A tyrosine on one of the target's loops sits where all three binding loops (CDRs) of the starting nanobody meet. The target is a peptidase A2 domain-containing protein from Paenibacillaceae, possibly just one domain of it.

Target sequence: MRIQIQNGLPIVSMTLKQDQKSIHLTNVLFDTGCAATVFDTDLLSRIGIQIDFMNGKAKRMYGIGGTSEICYEQIIPNLKIDTIQFTSFPIQLGSIQEPYGFDGILGIDFMLRAKLKADFESLQIFYSS

Starting nanobody: QVQLVESGGGLVQAGGSLRLSCAASGIIFPFFLVAWYRQDPGKQRALVARINPLGKTNYDDSVKGRFTISRDNAKNTVHLQMNSLKPEDTAVYYCNAVRAEKNLNYWGQGTQVTVSS

Numbering runs sequentially along each chain, with no antibody scheme, making that tyrosine Y100. Every structure and binding outcome here is computed, and none is measured.

## Mutant 1: CDR2

Engineered into the starting nanobody, R to P at position 50 and P to L at position 53 are predicted to loosen binding greatly. R50 had touched target I64 and formed a salt bridge with E98, while P53 rested against target Y100 and F102. The mutant finds no reliable pose, and either edit could be responsible.

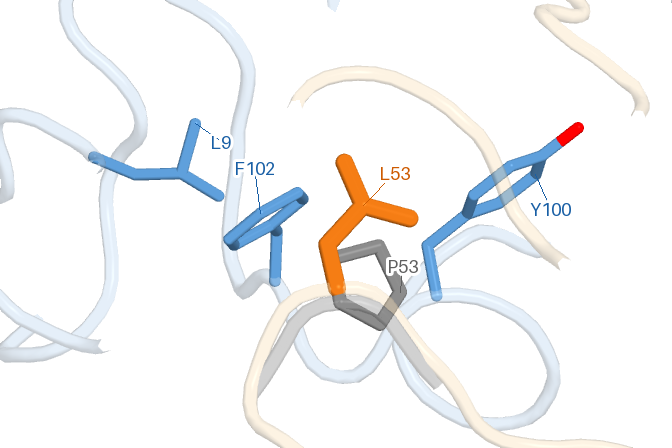
P to L at position 53, with the old side chain gray, the new one orange, and target L9, Y100 and F102 blue. These views use one predicted model apiece and draw its polar contacts as dashes; some don't hold up in repeat predictions, and the text doesn't count them.

## Mutant 2: CDR1 aromatics

The variant with F to Y at positions 31 and 32 is predicted to bind more tightly, and becomes the working design. Y31 keeps phenylalanine's contacts with target L9 and L29, while position 32 still has no steady partner. Binder N103 gains a hydrogen bond to the backbone of target Y62, but nothing local explains the improvement.

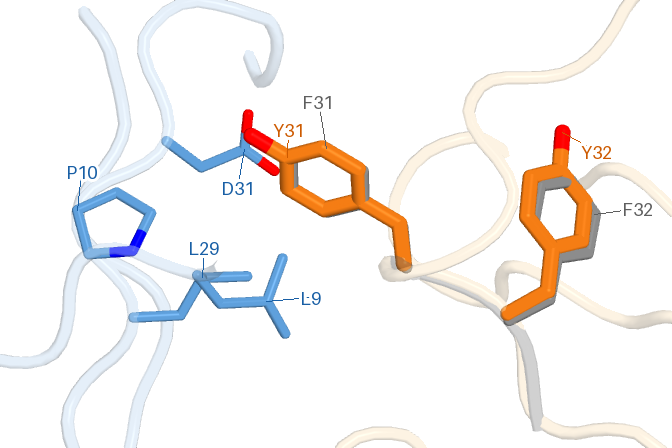
F to Y at positions 31 and 32, with target L9, P10, L29 and D31.

## Mutant 3: Conservative swaps

Next come R to K at position 99 and N to Q at position 105. The prediction is reduced binding. Lysine keeps the salt bridge to target D31, but glutamine gives up contact with target Y62. Binder A100 and E101 also lose contacts, suggesting that CDR3 sits less snugly.

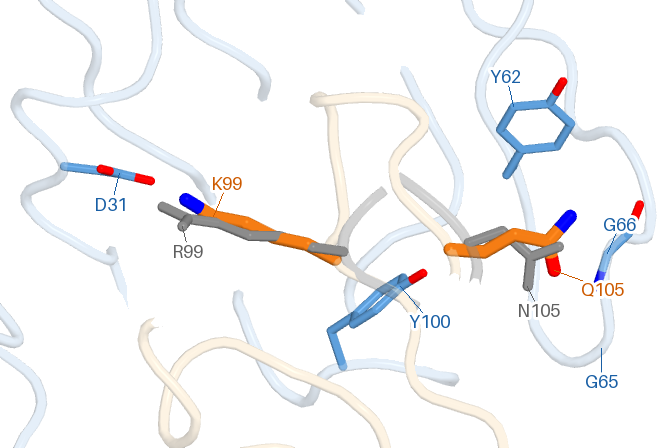
R to K at position 99 and N to Q at position 105, with target D31, Y62 and G66.

## Mutant 4: Positions 53 and 99

Introducing P to W at position 53 and R to M at position 99 sharply loosens predicted binding, leaving no dependable pose. Tryptophan may be too bulky for proline's place against target Y100 and F102, and neutral methionine cannot form a salt bridge with target D31.

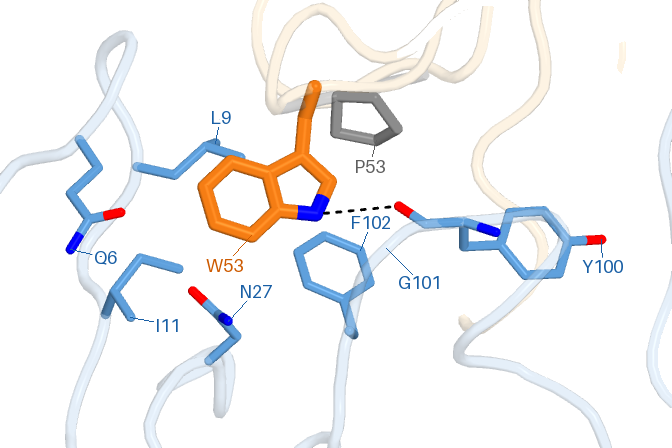
P to W at position 53, with target L9, Y100 and F102.

## Mutant 5: Positions 35, 54 and 55

A mutant with A to S at position 35, L to K at position 54 and G to R at position 55 is expected to bind far less tightly. No convincing pose emerges. A35 and G55 only grazed the target, whereas L54 lay against its N27, G101 and F102, so putting a charge there is a plausible but unproven cause.

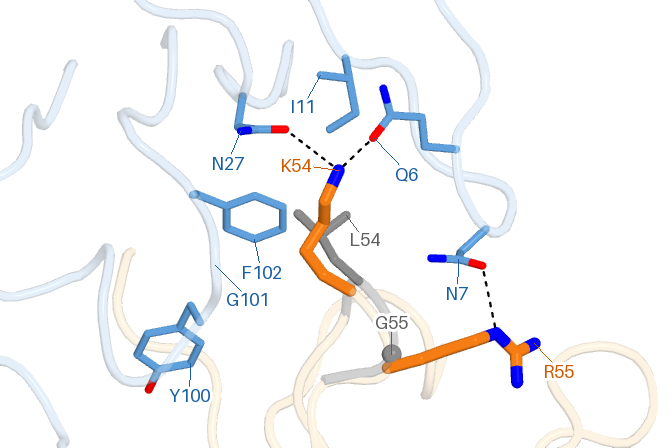
L to K at position 54 and G to R at position 55, with target N7, N27, G101 and F102.

## Mutant 6: Positions 31, 50 and 54

Here the edits are Y to F at position 31, R to H at position 50 and L to E at position 54. Predicted binding falls steeply, and the pose is uncertain. Short, mostly neutral histidine is unlikely to replace arginine's bridge to target E98, and glutamate brings charge where leucine met target F102.

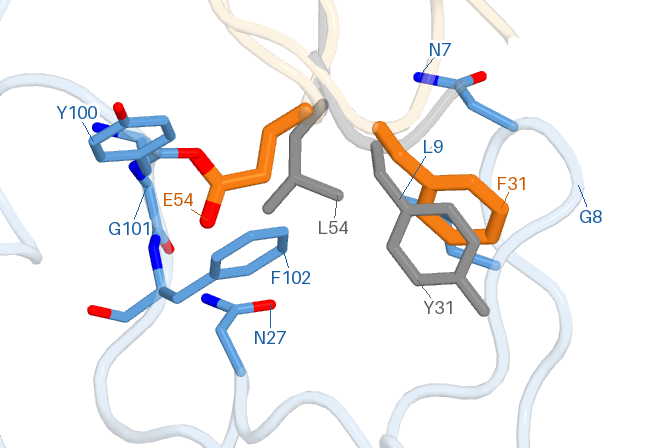
L to E at position 54 and Y to F at position 31, laid onto the earlier design's pose near target L9, N27 and F102.

## Mutant 7: Position 103

Built into the working design, N to G at position 103 loosens predicted binding. Asparagine leaned on target Y62 and hydrogen-bonded to its backbone, while glycine hardly reaches it. The side chain appears to matter, though added loop flexibility may also cost something.

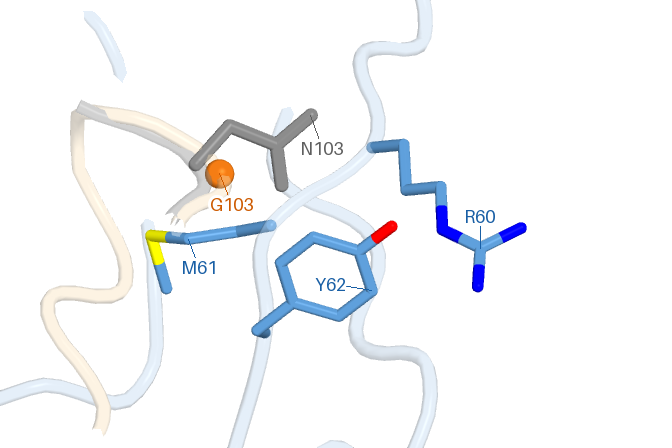
N to G at position 103, with target R60, M61 and Y62.

## Mutant 8: Nonpolar side chains

The variant with Y to F at position 31, R to M at position 50 and L to F at position 104 is predicted to bind less tightly. Positions 31 and 104 keep their partners. Methionine still touches target I64 but forfeits the E98 salt bridge, the clearest suspect among these changes.

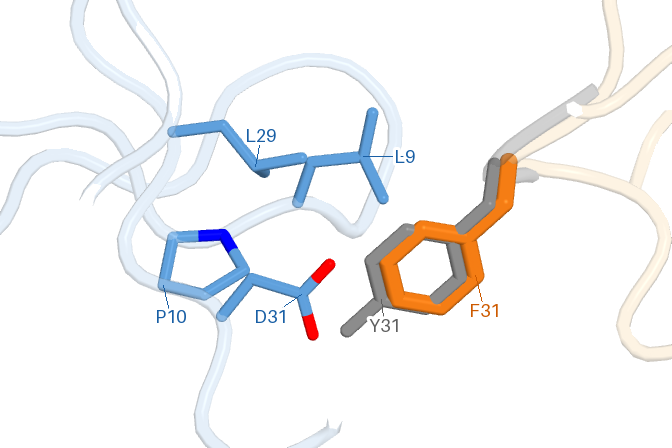
Y to F at position 31, with target L9, P10, L29 and D31.

## Mutant 9: Positions 53, 96 and 104

Now take P to T at position 53, N to D at position 96 and L to V at position 104. Computed binding drops sharply. Threonine trades proline's packing against target Y100 for a hydrogen bond to its backbone, and the bond to target N7 disappears. D96 still bonds to target G65 but puts a charge beside nonpolar I64. Either could hurt, while position 104 stays peripheral.

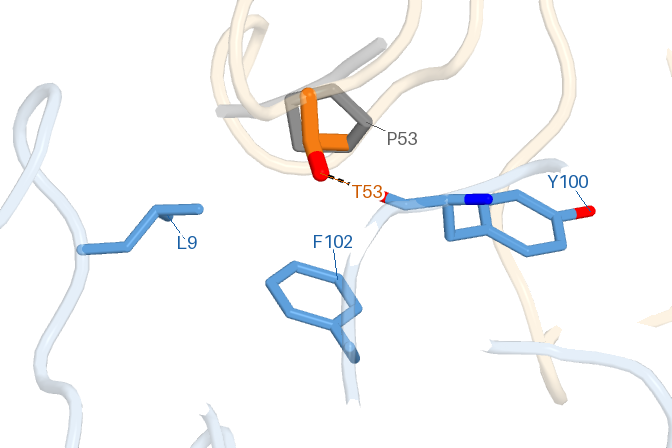
P to T at position 53, with target L9, Y100 and F102.

## Mutant 10: Positions 28 and 31

Together, I to D at position 28 and Y to L at position 31 greatly loosen predicted binding. Leucine still meets target L9 and L29, and position 28 has no lasting contact either way. Binder N103 loses its hydrogen bond to target Y62, but the contacts hardly explain so large a drop.

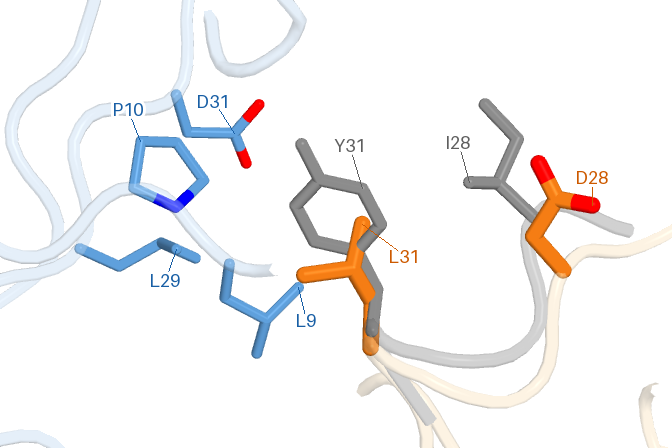
I to D at position 28 and Y to L at position 31, with target L9 and L29.

## Mutant 11: Position 50

With only R to T at position 50, the nanobody is expected to bind less tightly. Threonine keeps contact with target I64 but loses the E98 salt bridge, and binder Y37 and N103 lose hydrogen bonds to the target's backbone. This isolated edit suggests that arginine's reach and charge are useful here.

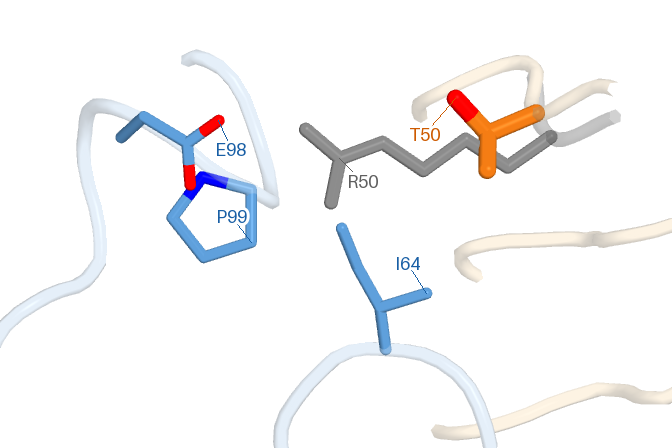
R to T at position 50, with target I64, E98 and P99.

## Mutant 12: Position 101

For E to Q at position 101, the prediction is enhanced binding, and the edit is carried forward. Glutamate sat close to target D31, another negative charge. Glutamine keeps the contacts with target C34 and I105, adds V38 and hydrogen-bonds to Q92. Relief from repulsion and the new contacts probably outweigh what binder A100 loses at target M61 and Y100.

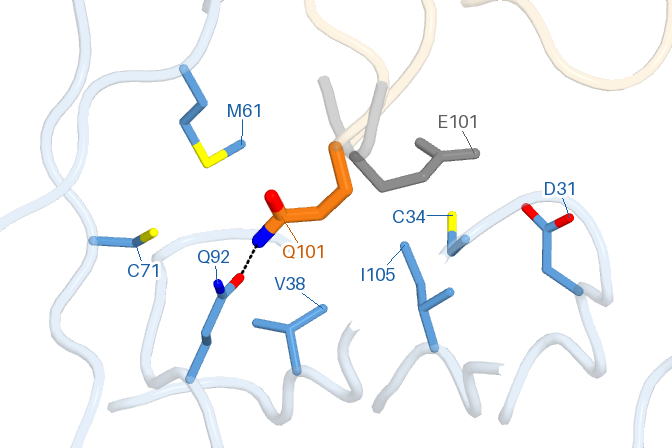
E to Q at position 101, with target D31, C34, V38, Q92 and I105.

## Mutant 13: Position 98

Placed in the new working design, V to Q at position 98 loosens predicted binding. Valine sat against target Y62, whereas glutamine only brushes target Y100. Binder Y37, R50 and N105 lose contacts too, so a compact, nonpolar side chain seems the better fit.

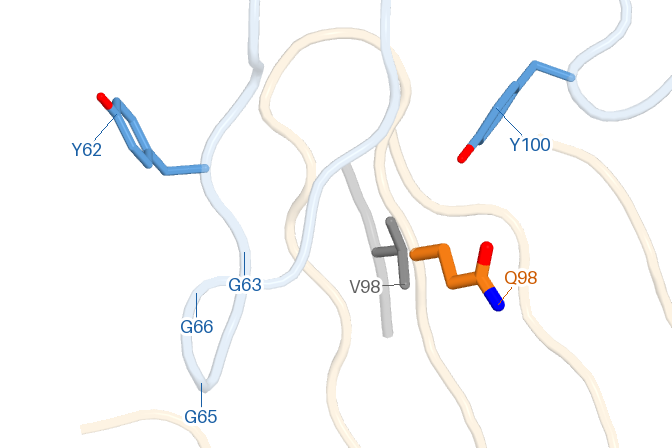
V to Q at position 98, with target Y62, G63 and Y100.

## Mutant 14: Two leucines

The variant with N to L at position 52 and Q to L at position 101 is predicted to bind far less tightly. L52 touches target P99 as well as Y100, but its neighbors P53 and L54 lose some packing. L101 finds nonpolar partners, including target V38 and M61, yet cannot hydrogen-bond to Q92. The added hydrophobic contact apparently fails to compensate.

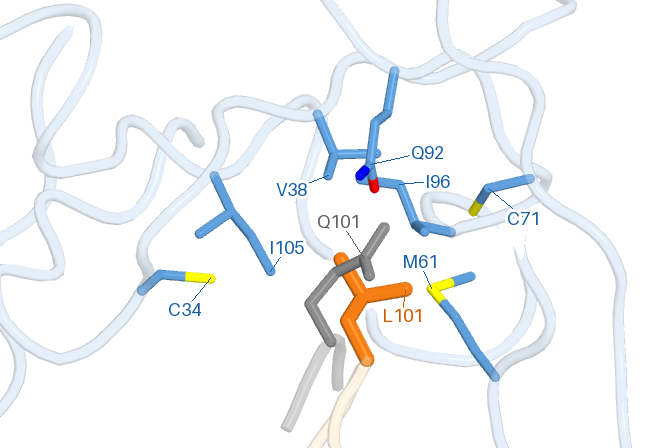
Q to L at position 101, with target V38, M61, Q92, I96 and I105.

## Mutant 15: Positions 33, 101 and 102

This mutant combines L to V at position 33, Q to R at position 101 and K to Q at position 102. Predicted binding improves, and all three join the working design. R101 leaves glutamine's partners to form a salt bridge with target E69, bond to the K59 and E69 backbones, and lie along M61 and C71. V33 swaps target P99 for I64 while keeping Y100. Q102 retains the hydrogen bond to target G33 but sheds lysine's packing. Arginine is an appealing explanation, though its contribution is not isolated.

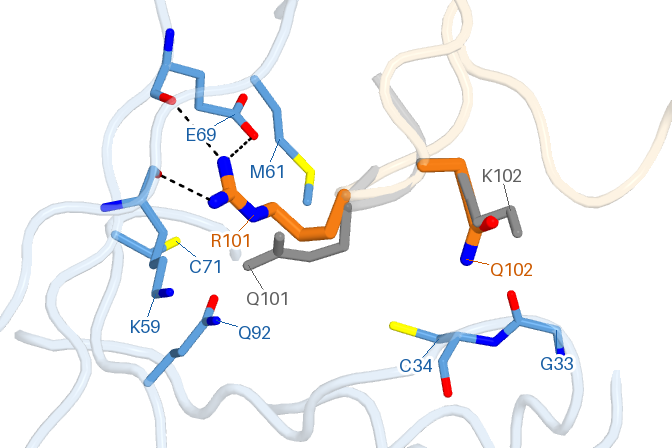
Q to R at position 101 and K to Q at position 102, with target G33, K59, M61, E69 and C71.

## Mutant 16: Positions 50, 103 and 105

Adding R to K at position 50, N to T at position 103 and N to G at position 105 loosens predicted binding. Lysine preserves the bridge to target E98 but loses I64. T103 and G105 merely skim target Y62, without the asparagines' hydrogen bonds, and binder R101 loses its bonds to the target's backbone. The cost may be shared among the edits.

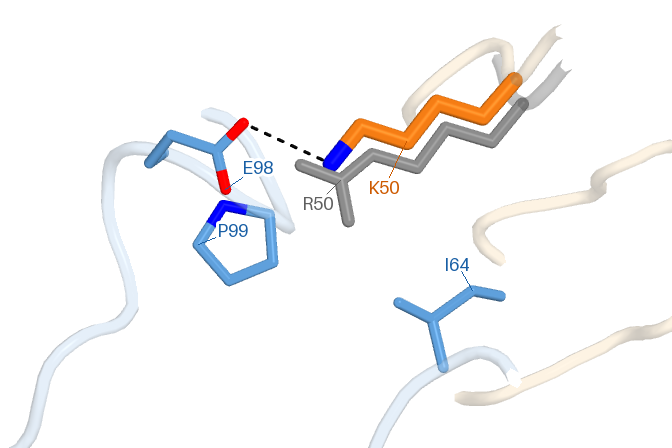
R to K at position 50, with target I64, E98 and P99.

## Mutant 17: Position 30

The variant with P to Q at position 30 is expected to bind about as tightly as the working design, which keeps its proline. Both side chains rest against target L9, suggesting some tolerance here.

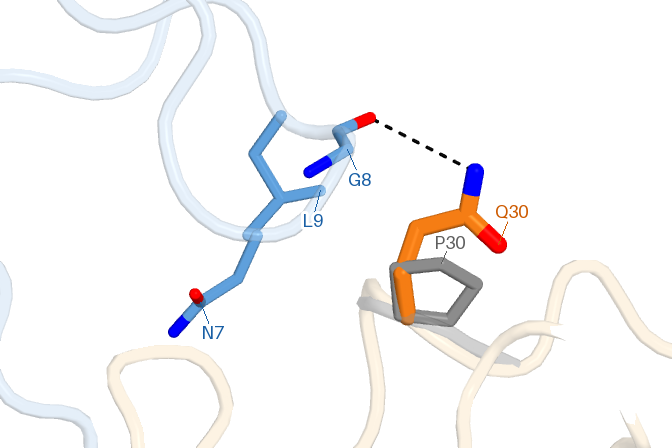
P to Q at position 30, with target N7, G8 and L9.

## What the target wants

The best design is mutant 15, predicted to bind far better than the start. It carries Y31, Y32, V33, R101 and Q102.

Final nanobody: QVQLVESGGGLVQAGGSLRLSCAASGIIFPYYVVAWYRQDPGKQRALVARINPLGKTNYDDSVKGRFTISRDNAKNTVHLQMNSLKPEDTAVYYCNAVRARQNLNYWGQGTQVTVSS

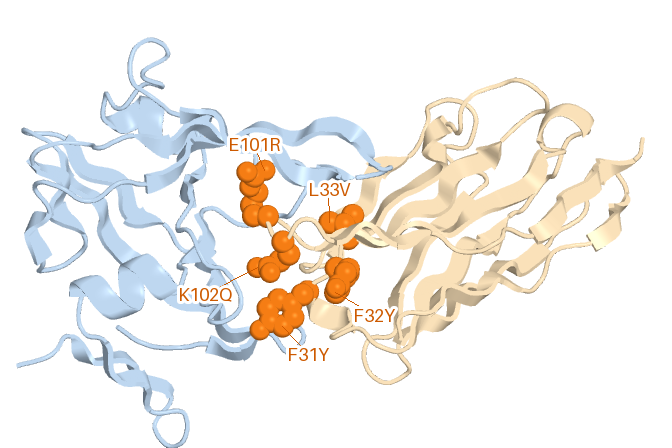
The final complex, with the target pale blue, the binder pale orange and side chains that differ from the start as orange spheres.

The predictions favor positive charges facing the target's acids: binder R50 at E98, R99 at D31 and R101 at E69. Single edits support arginine over threonine at position 50 and glutamine over glutamate at position 101. The evidence for R99 and R101 comes from combined edits.

Around target Y100 and F102, they favor keeping the binder's rigid P53 and nonpolar L54. Every mutant altering either fares much worse, though always alongside other edits. Along the target strand from M61 to G65, the preferred binder has compact V98, with Y37, N96, N103 and N105 hydrogen-bonding to the target's backbone. In CDR1, the predictions favor Y31 and Y32 as a pair, with the former against target L9 and L29, while position 30 accepts proline or glutamine.

They argue against an acid near target D31, against trimming binder N103 to glycine, and against trading the polar contacts at binder positions 50 and 101 for hydrophobic packing alone.